# Substitutions in a minibinder against ADP-ribose pyrophosphatase

## The target surface and the starting design

The binder covers a mostly helical surface near the end of the target chain, edged by loops and a short piece of strand. This surface mixes greasy patches with histidines, small polar residues and arginines, so a binder needs both nonpolar side chains and well-placed charge. The target is ADP-ribose pyrophosphatase from Wenxinia, an enzyme that cleaves ADP-ribose; the sequence used may be one domain of it.

Target sequence: MERKLEPAATSHNRAAFDGAKVALFVGERLVIMRRDDRPDIDYPGLLDFPGGGREGDETPLETVVRETREEVGLRLTEADMVWRRDFVSVSAPGWTVWFYVARLSASAEADIVLGDEGQGWELMTPHSFLSRSDAVPSLQHRLAVWLNGR

Starting minibinder sequence: MLSEKQREALLALADALKKLADEAKEKGEDDLHDKYLKIRDAALAYAKNGTEKDKKKVRDDAETLLDGAEFVVTDDGGAHLIDEKIGQVIPVVQ

Predicted starting complex, target first:
């Protein structure tokens, strides 16, 4: 279906969310980040997707667009999003988190610029990311949900 | 239609499930042993026949028997069981 992504419009959870993440394809591979290796954060040192916490009155789309630009220098628009879904936060049940899938051409690899946070970035195929024992489990699961067409 | 890489990944997944089933049996976890073998048999049938019905059986068995695990076959030739809290259910041999 070629209809554009609709704004978040469900009767609950749209205005009350904790953060947003994106499975971001550059060509056939995902942009993967490595979380800071600090004992005071969740999942220290694990492989992660671009994204982060809500600021102010942001929508989920605004959150993930801002975070992706800050973290890896890539500019996403609504048109780049091919899928979105809310989930219950694993680390903070009772809060909603948003998960997007986006696609950019392979040429966007040249535009990636690591921001000030995290330990680096790399490109991984879905198979490679799903195979890792050092990836954030909920992100592996949410990618799998999308791949299954749920 | 399964690619050759996807079929090989399914067979490897089935072998890993048998290994996990054997380990569960050694620990006296008979219910878990039976669950791994049921998913293994479904994965072998999917590897053999390649139908959407067989794929659905693996997904349904994984979800039901392993408390919501997602079974997925990737276009680039992987086959995975994924739990939301622990991640991959089957350790990949490096």
């Amino acid at each position: 279906m070629e209809r554009k992504l609709e704004p978040a419009a469900t009767s609950h959870n749209r205005a009350a969310f904790d953060g947003a993440k994106v499975a971001l394809f550059v060509g056939e591979r995902l942009v993967i980040m490595r979380r800071d290796d600090r004992p005071d954060i969740d999942y220290p040192g694990l492989l992660d997707f671009p994204g982060g916490g809500r600021e102010g009155d942001e929508t989920p789309l605004e959150t993930v667009v801002r975070e992706t630009r800050e973290e890896v220098g890539l500019r996403l628009t609504e048109a780049d999003m091919v899928w979105r879904r809310d989930f219950v936060s694993v680390s903070a049940p009772g809060w909603t988190v948003w998960f997007y899938v986006a696609r950019l051409s392979a040429s966007a690899e040249a535009d990636i610029v690591l921001g000030d946070e995290g330990q680096g970035w790399e490109l991984m195929t879905p198979h490679s990311f799903l195979s890792r024992s050092d990836a954030v489990p909920s992100l592996q699961h949410r990618l799998a949900v999308w791949l299954n067409g749920r | 239609m399964l690619s050759e890489k996807q079929r090989e990944a399914l067979l490897a997944l089935a072998d890993a499930l048998k290994k996990l089933a054997d380990e569960a049996k050694e620990k006296g976890e008979d219910d878990l042993h039976d669950k791994y073998l049921k998913i293994r048999d479904a994965a072998l049938a999917y590897a053999k026949n390649g139908t959407e019905k067989d794929k659905k059986k693996v997904r349904d068995d994984a979800e039901t028997l392993l408390d919501g695990a997602e079974f997925v076959v990737t276009d680039d030739g992987g086959a995975h069981l994924i739990d939301e809290k622990i991640g991959q259910v089957i350790p990949v041999v490096q």

All structures here are computer models, and the binding outcomes were likewise estimated from predicted interface scores; nothing has been measured.

In the starting model, the binder's first strand runs along the target's last helix. E70 formed a salt bridge with the target's R150 and a hydrogen bond with N148, while V72 packed against A144, L147 and N148. R59, on the binder's third helix, also reached N148 but sat close to R150, which carries the same charge. Further along, D76 and H80 met the target's H127, I82 lay against L130, Q140 and H141, and E84 paired with R142. Q88 bonded to the backbone of S131.

Each round below compares a variant with the parent sequence, meaning the best design so far. A change is carried forward only if its variant ranked better.

## Round 1: G68F + E70K

Phenylalanine replaced G68 in a loop and lysine replaced E70 on the first strand; together they ranked worse than the parent sequence. F68 made no more of the target's H141 than the glycine had, touching it only lightly. E70 had packed on H141, A144, V145 and R150, with a hydrogen bond to N148 and a salt bridge to R150. K70 kept only the packing on H141 and V145. A positive side chain cannot form a salt bridge with an arginine, which probably hurt, although the two changes were not separated. The parent sequence stayed as it was.

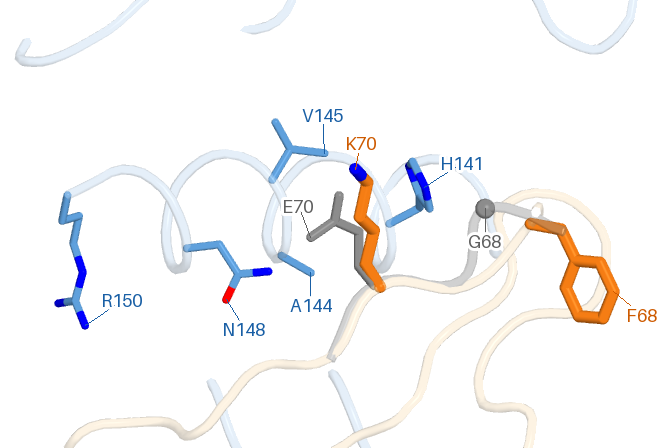
Close-up of G68F and E70K beside target residues H141, A144, V145, N148 and R150, with the old side chains in gray, the new ones in orange and the target's residues in blue. Here and below, any dashes link polar atoms that lie close in one sampled model; the discussion ignores those that don't recur across predictions.

## Round 2: V92T

Threonine took the place of V92, in the loop near the end of the binder, and the variant ranked about the same as the parent sequence. Both side chains only grazed the target's S131. The two are similar in size, and at so slight a contact the added hydroxyl appears to matter little. The change was not kept.

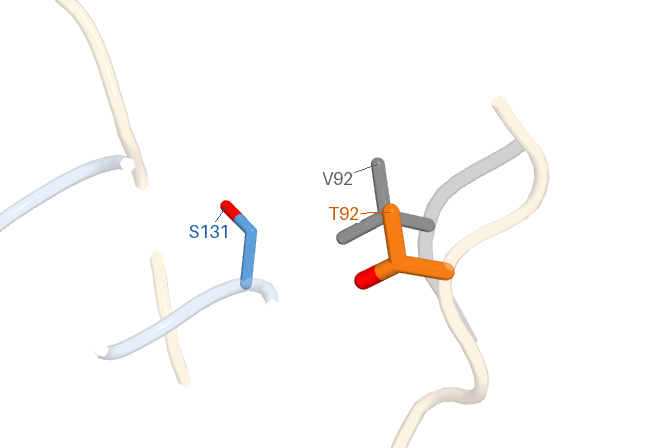
Close-up of V92T beside target residue S131.

## Round 3: R59Q + I90K

With glutamine at R59 on the third helix and lysine at I90 in the final loop, the design ranked better than the parent sequence. R59 had bonded to the backbone of N148 and packed on that residue, but close to the like-charged R150. Q59 kept a hydrogen bond to N148 without the positive charge. K90 came lightly against S131, where I90 had made no steady contact, and the neighboring Q88 gained a hydrogen bond to the backbone of L130. Relief of the repulsion near R150 is a reasonable inference, but the credit belongs to the pair. Both changes entered the parent sequence.

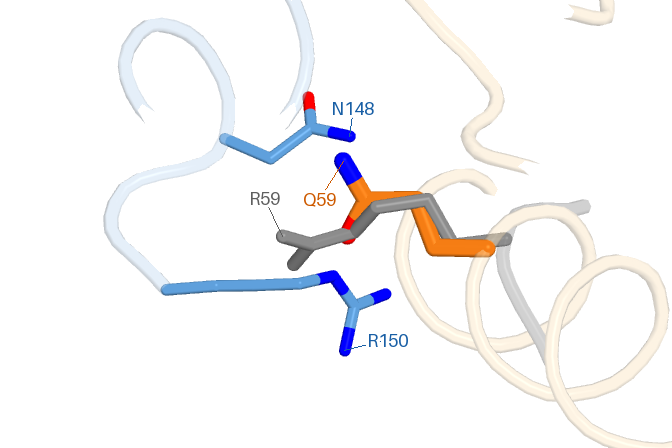
Close-up of R59Q beside target residues N148 and R150.

## Round 4: D76F

This round put phenylalanine at D76, in the loop after the first strand, and the variant ranked far worse than the parent sequence. D76 had packed against the target's H127. For F76, the model gave no reliable placement, so its contacts cannot be read. The change removed a negative charge and added a bulky aromatic ring, and either could be to blame. D76 was retained.

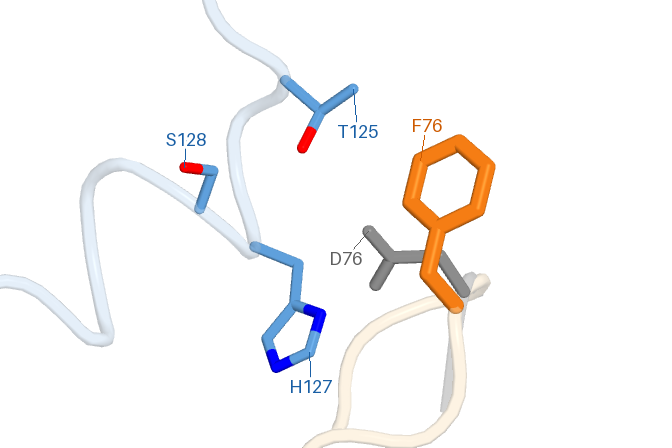
Close-up of D76F, laid onto the parent's pose, beside target residues T125, H127 and S128.

## Round 5: D76N

Asparagine at the same position, D76, also ranked far worse than the parent sequence. Again the predicted complex was too uncertain to interpret contact by contact. Asparagine is nearly the same size as aspartate and still polar, but it is neutral. Bulk therefore cannot account for this result, and the inference is that the negative charge beside H127 matters. The aspartate stayed.

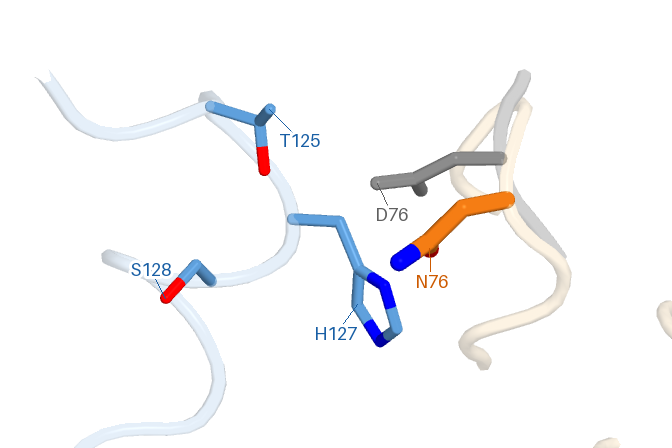
Close-up of D76N, laid onto the parent's pose, beside target residues T125, H127 and S128.

## Round 6: D60S + K85Y

Serine replaced D60 on the third helix while tyrosine replaced K85 in the loop before the last strand, and the pair ranked far worse than the parent sequence. Both original residues sat at the margin of the interface: D60 brushed R150, and K85 lightly touched V90 and P137. The variant had no dependable pose. Such slight contacts do not explain so large a drop, and nothing here shows which change caused it. Neither was kept.

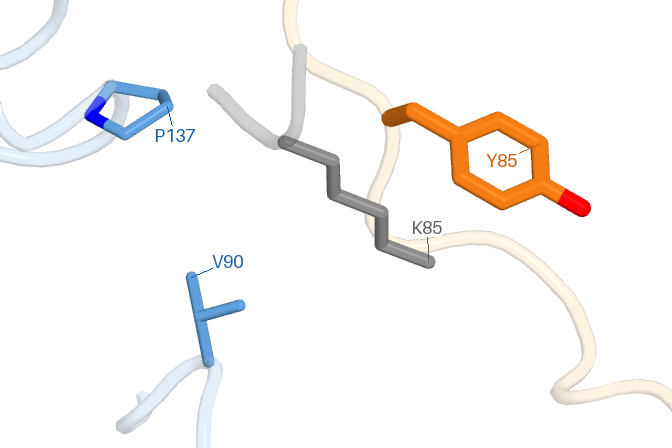
Close-up of K85Y, laid onto the parent's pose, beside target residues V90 and P137.

## Round 7: G68W

Tryptophan was placed at G68, and the variant ranked far worse than the parent sequence. The glycine's backbone had formed a hydrogen bond with the target's H141, a contact that needs no side chain. With W68, the binder could not be placed with confidence. Tryptophan is the largest side chain, and a likely reading is that this loop has little room for it so close to the target. The glycine remained.

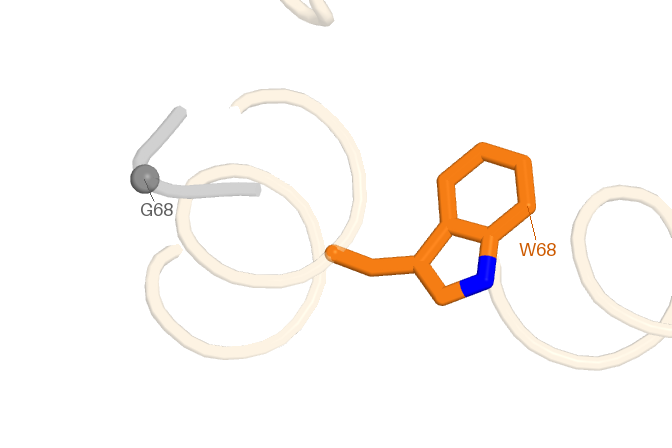
Close-up of G68W, laid onto the parent's pose, with no target residue near enough to be drawn.

## Round 8: Q88P

Proline replaced Q88 on the last strand, and the design ranked better than the parent sequence. Q88 had bonded to the backbone of L130 and S131 and packed on S131. P88 gave up those hydrogen bonds for light contact with L130, S131, R132 and Q140. Elsewhere, V72 packed on N148, T74 packed on P126, and D76 gained a hydrogen bond to the backbone of H127. A compact, nonpolar residue may suit this spot, though the contacts at position 88 alone do not establish that. Q88P joined the parent sequence.

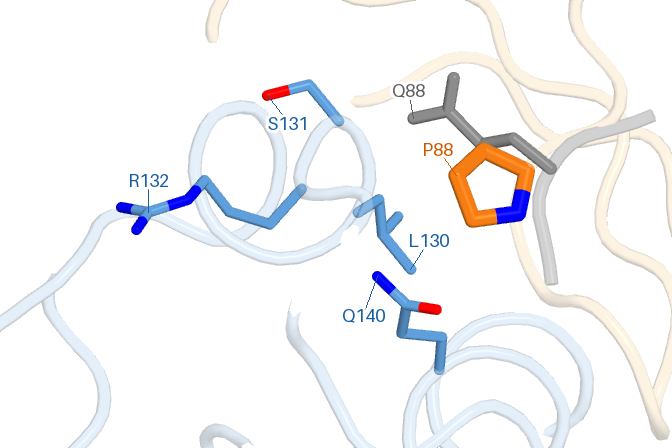
Close-up of Q88P beside target residues L130, S131, R132 and Q140.

## Round 9: F71V + D76S

Valine at F71 and serine at D76 were tried together, and the variant ranked far worse than the parent sequence. V71 kept the backbone hydrogen bond to N148 that F71 had made. S76 only skimmed H127, losing the bonds D76 had formed with T125 and with the backbone of H127. E70 no longer packed on R150, nor T74 on P126. Loss of the acid at 76 is the likelier cause, but this round could not exclude a part for F71V. Both changes were dropped.

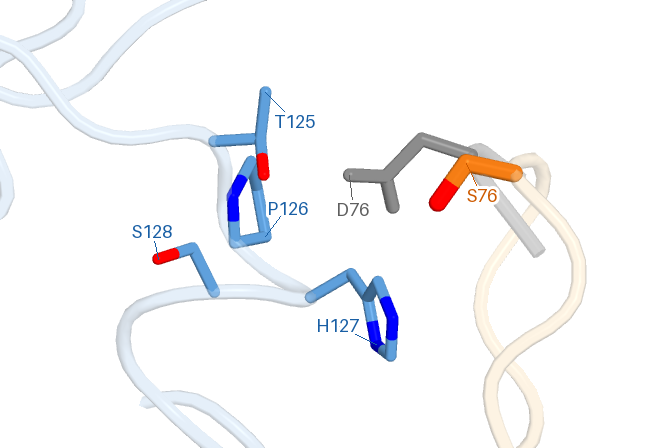
Close-up of D76S beside target residues T125, P126, H127 and S128.

## Round 10: V58A

Alanine replaced V58 on the third helix, and the design ranked better than the parent sequence. Neither side chain made steady contact with the target, so any benefit must be indirect. Next to it, Q59 now packed on N148, while T74 lost its packing on H127. These small shifts do not really explain the gain. V58A was added to the parent sequence.

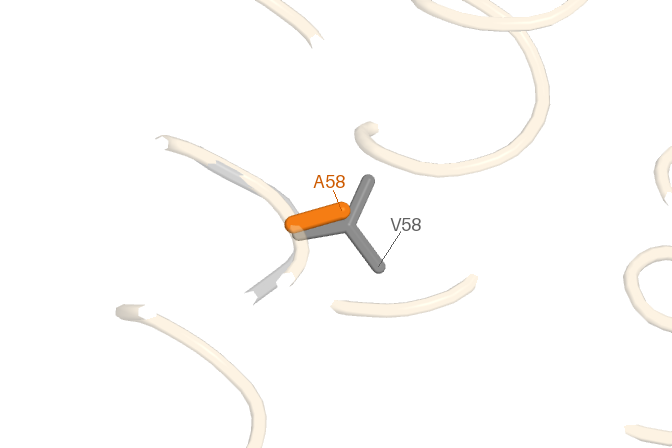
Close-up of V58A, with no target residue near enough to be drawn.

## Round 11: P88K

Lysine went in at P88, and the variant ranked far worse than the parent sequence. On paper, K88 did more than proline: it packed on S131 and made a backbone hydrogen bond to Q140. I82 and E84 also gained contacts, with A144 and R142. Against this, D76 lost its bond to the backbone of H127, and K90 lost one to the backbone of S131. The tally does not account for the size of the drop; a long, charged side chain may simply fit poorly here. Proline was kept.

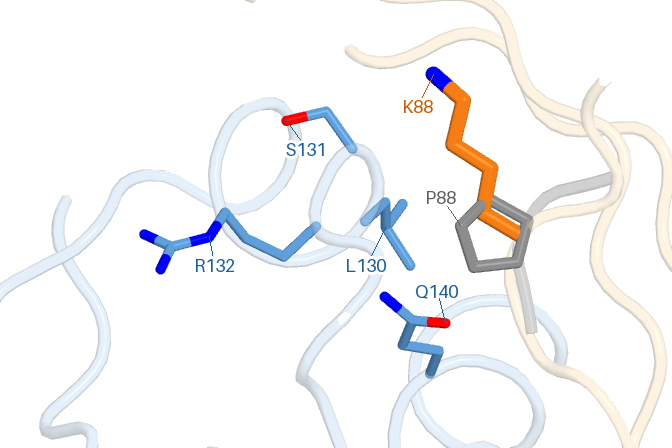
Close-up of P88K beside target residues L130, S131, R132 and Q140.

## Round 12: E63Q

Glutamine replaced E63 on the third helix, and the variant ranked about the same as the parent sequence. E63 had formed a salt bridge with R150, whereas the neutral Q63 only packed against it. The binder's E70 also pairs with R150, which may be why losing one of the two charges cost so little. The parent sequence was unchanged.

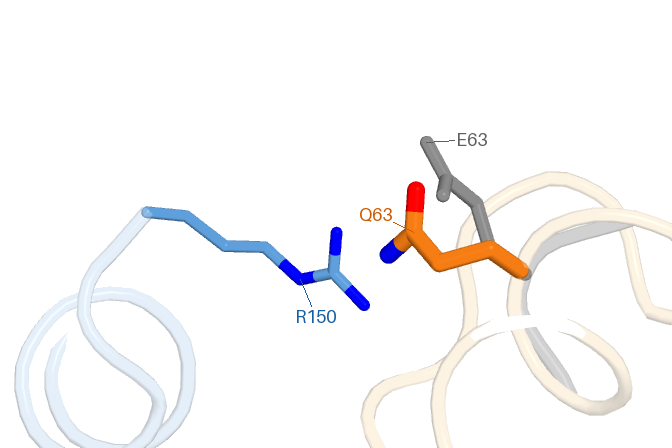
Close-up of E63Q beside target residue R150.

## Round 13: H80K

Lysine replaced H80 on the second strand, and the variant ranked worse than the parent sequence. H80 had bonded to H127 and packed on L130 and S131; K80 kept only the packing on S131. I82 gained contact with A144, which did not make up the difference. A flexible, positively charged chain may be a poor match for this part of the surface. The histidine stayed.

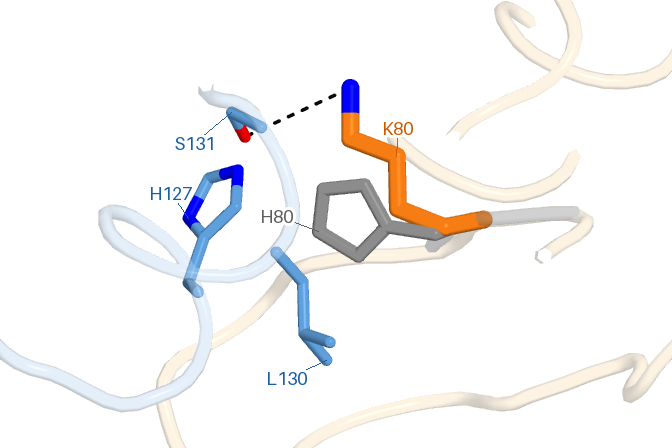
Close-up of H80K beside target residues H127, L130 and S131.

## Round 14: F71Y + G78S

Tyrosine at F71 and serine at G78 made a pair that ranked far worse than the parent sequence. Y71 preserved the backbone hydrogen bond to N148. S78 bonded to and packed on H127, which the glycine had merely brushed, and E84 gained a salt bridge with R142. Meanwhile Q59 lost its packing on N148, T74 its packing on P126, and D76 its bond to T125. Extra contacts at 78 evidently did not compensate, but the fault cannot be assigned to either change. Neither was adopted.

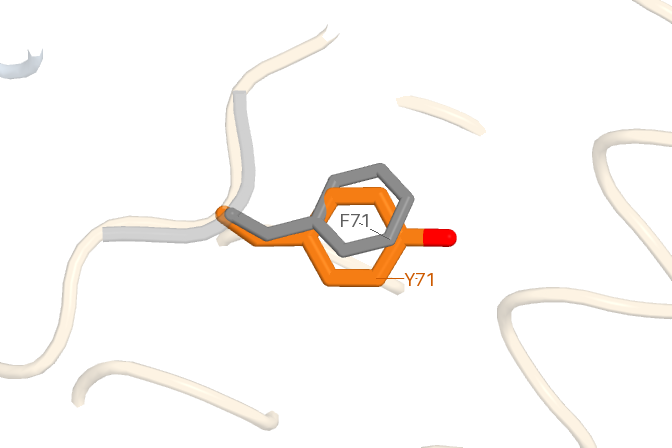
Close-up of F71Y, with no target residue near enough to be drawn.

## Round 15: D76E

Glutamate was tried at D76, and the variant ranked about the same as the parent sequence. E76 held the hydrogen bonds to T125 and to the backbone of H127, kept the packing on both residues, and added P126. The longer side chain keeps the negative charge, which probably explains why it was tolerated. Extra contacts made by E63, T74 and E84 brought no visible gain. Aspartate was retained.

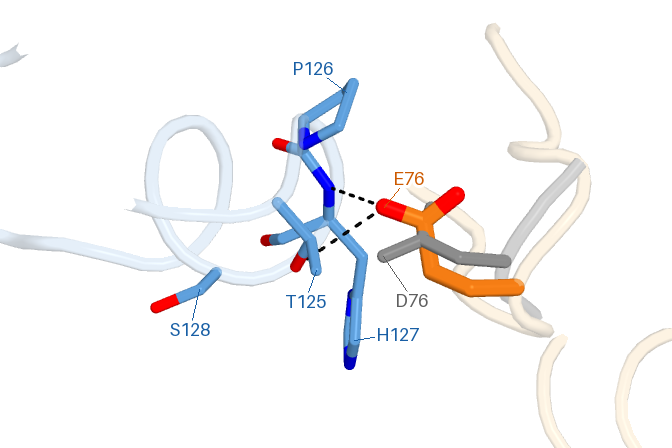
Close-up of D76E beside target residues T125, P126, H127 and S128.

## Round 16: E63R

Arginine replaced E63, reversing its charge, and the variant ranked about the same as the parent sequence. R63 lost the salt bridge to R150 and only grazed N148. E70 lost its salt bridge to R150 too, but the binder's D75 formed one instead. That substitute partner may have offset the loss. The change was not kept.

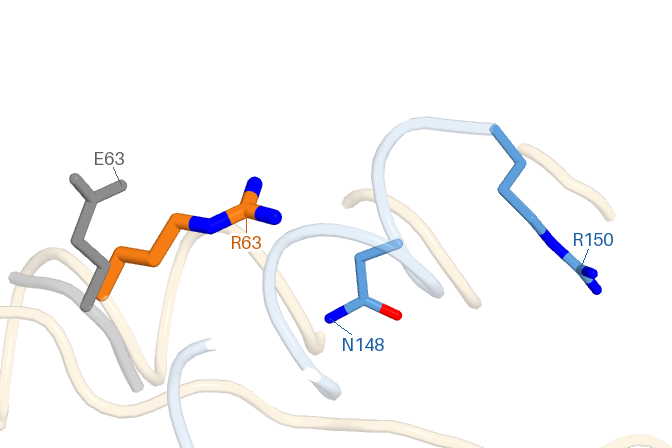
Close-up of E63R beside target residues N148 and R150.

## Round 17: H80S

Serine replaced H80, and the variant ranked about the same as the parent sequence. The hydrogen bond to H127 and the packing on S131 disappeared, leaving a faint touch on L130. Since losing these contacts cost little here, the poorer showing of lysine at this position more likely reflects its charge or length. Histidine remained.

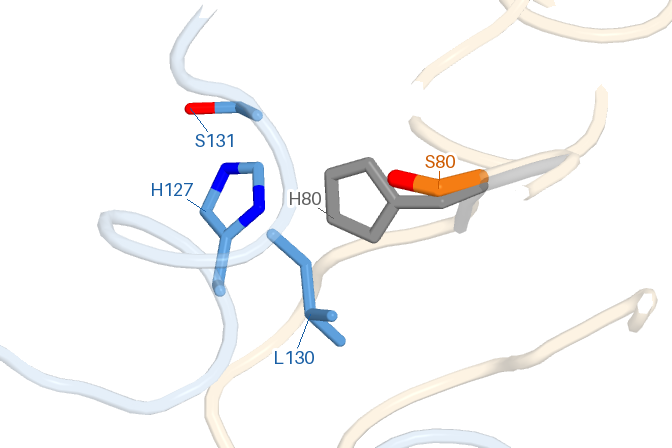
Close-up of H80S beside target residues H127, L130 and S131.

## Round 18: D76S

Serine at D76, this time alone, ranked far worse than the parent sequence. S76 had no lasting contact with the target, and the binder settled into a different pose. E63 and E70 both lost their salt bridges to R150, and Q59 its packing on N148. Serine is polar but short and uncharged, so the result fits a need for an acid here. The parent sequence stood.

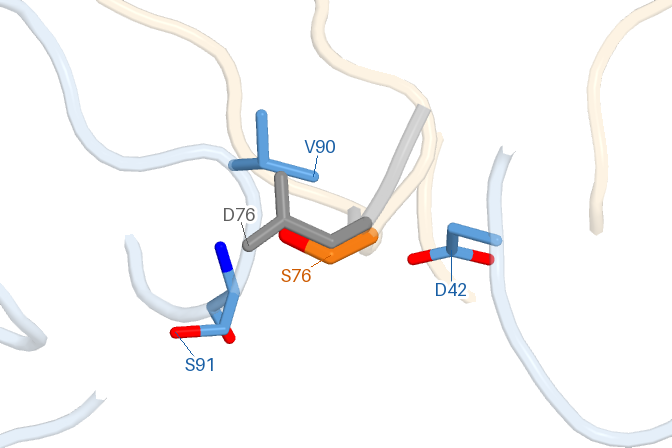
Close-up of D76S, with the parent binder laid onto the variant's pose, beside target residues D42, V90 and S91.

## The best design

The best design carries R59Q, I90K, Q88P and V58A, and ranked far better than the starting sequence, with a confidently predicted interface.

Final minibinder sequence: MLSEKQREALLALADALKKLADEAKEKGEDDLHDKYLKIRDAALAYAKNGTEKDKKKAQDDAETLLDGAEFVVTDDGGAHLIDEKIGPVKPVVQ

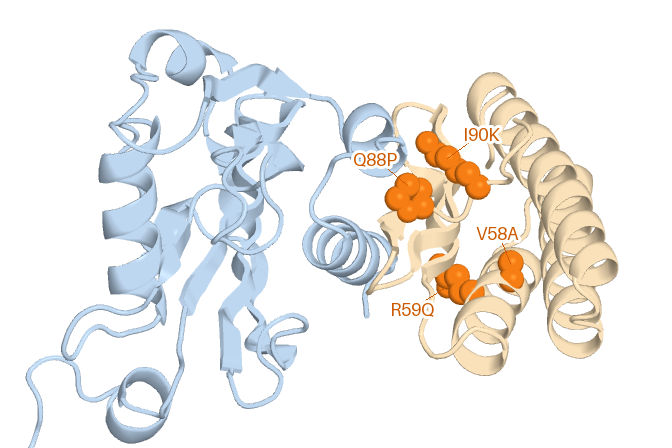
The whole final complex, with the target in pale blue, the binder in pale orange and the side chains that differ from the start as orange spheres.

## What this target wants from a binder

The clearest lesson is at binder position 76, facing T125 and H127. The predictions favor an acid there: aspartate and glutamate ranked alike, while asparagine and serine alone each ranked far worse, as did phenylalanine.

Around R150, the predictions favor negative charge, with some freedom over where it sits. E63 could be neutralized or reversed without a clear penalty while another acid was available. E70 is the more central partner in the model, but its replacement by lysine was tested only alongside G68F. At 59, a neutral side chain that bonds to N148 looks preferable to arginine, although R59Q arrived with I90K.

Position 68 is best left as glycine, since tryptophan ranked far worse. At 88, proline is favored over glutamine and strongly over lysine. At 80, histidine and serine ranked alike and lysine worse, so the contacts of H80 seem dispensable but a long positive chain unwelcome. Alanine at 58 helped for reasons the contacts do not show.

V72 and I82 supply nonpolar packing against the target's helices, and E84 bonds to S138; these were never varied, so their importance is inferred from the model alone. The failures of D60S with K85Y, and of F71Y with G78S, warn against disturbing those pairs without showing which member matters. More contacts did not reliably mean a better rank: on this surface, the predictions favor the right charge in the right place over a longer list of touches.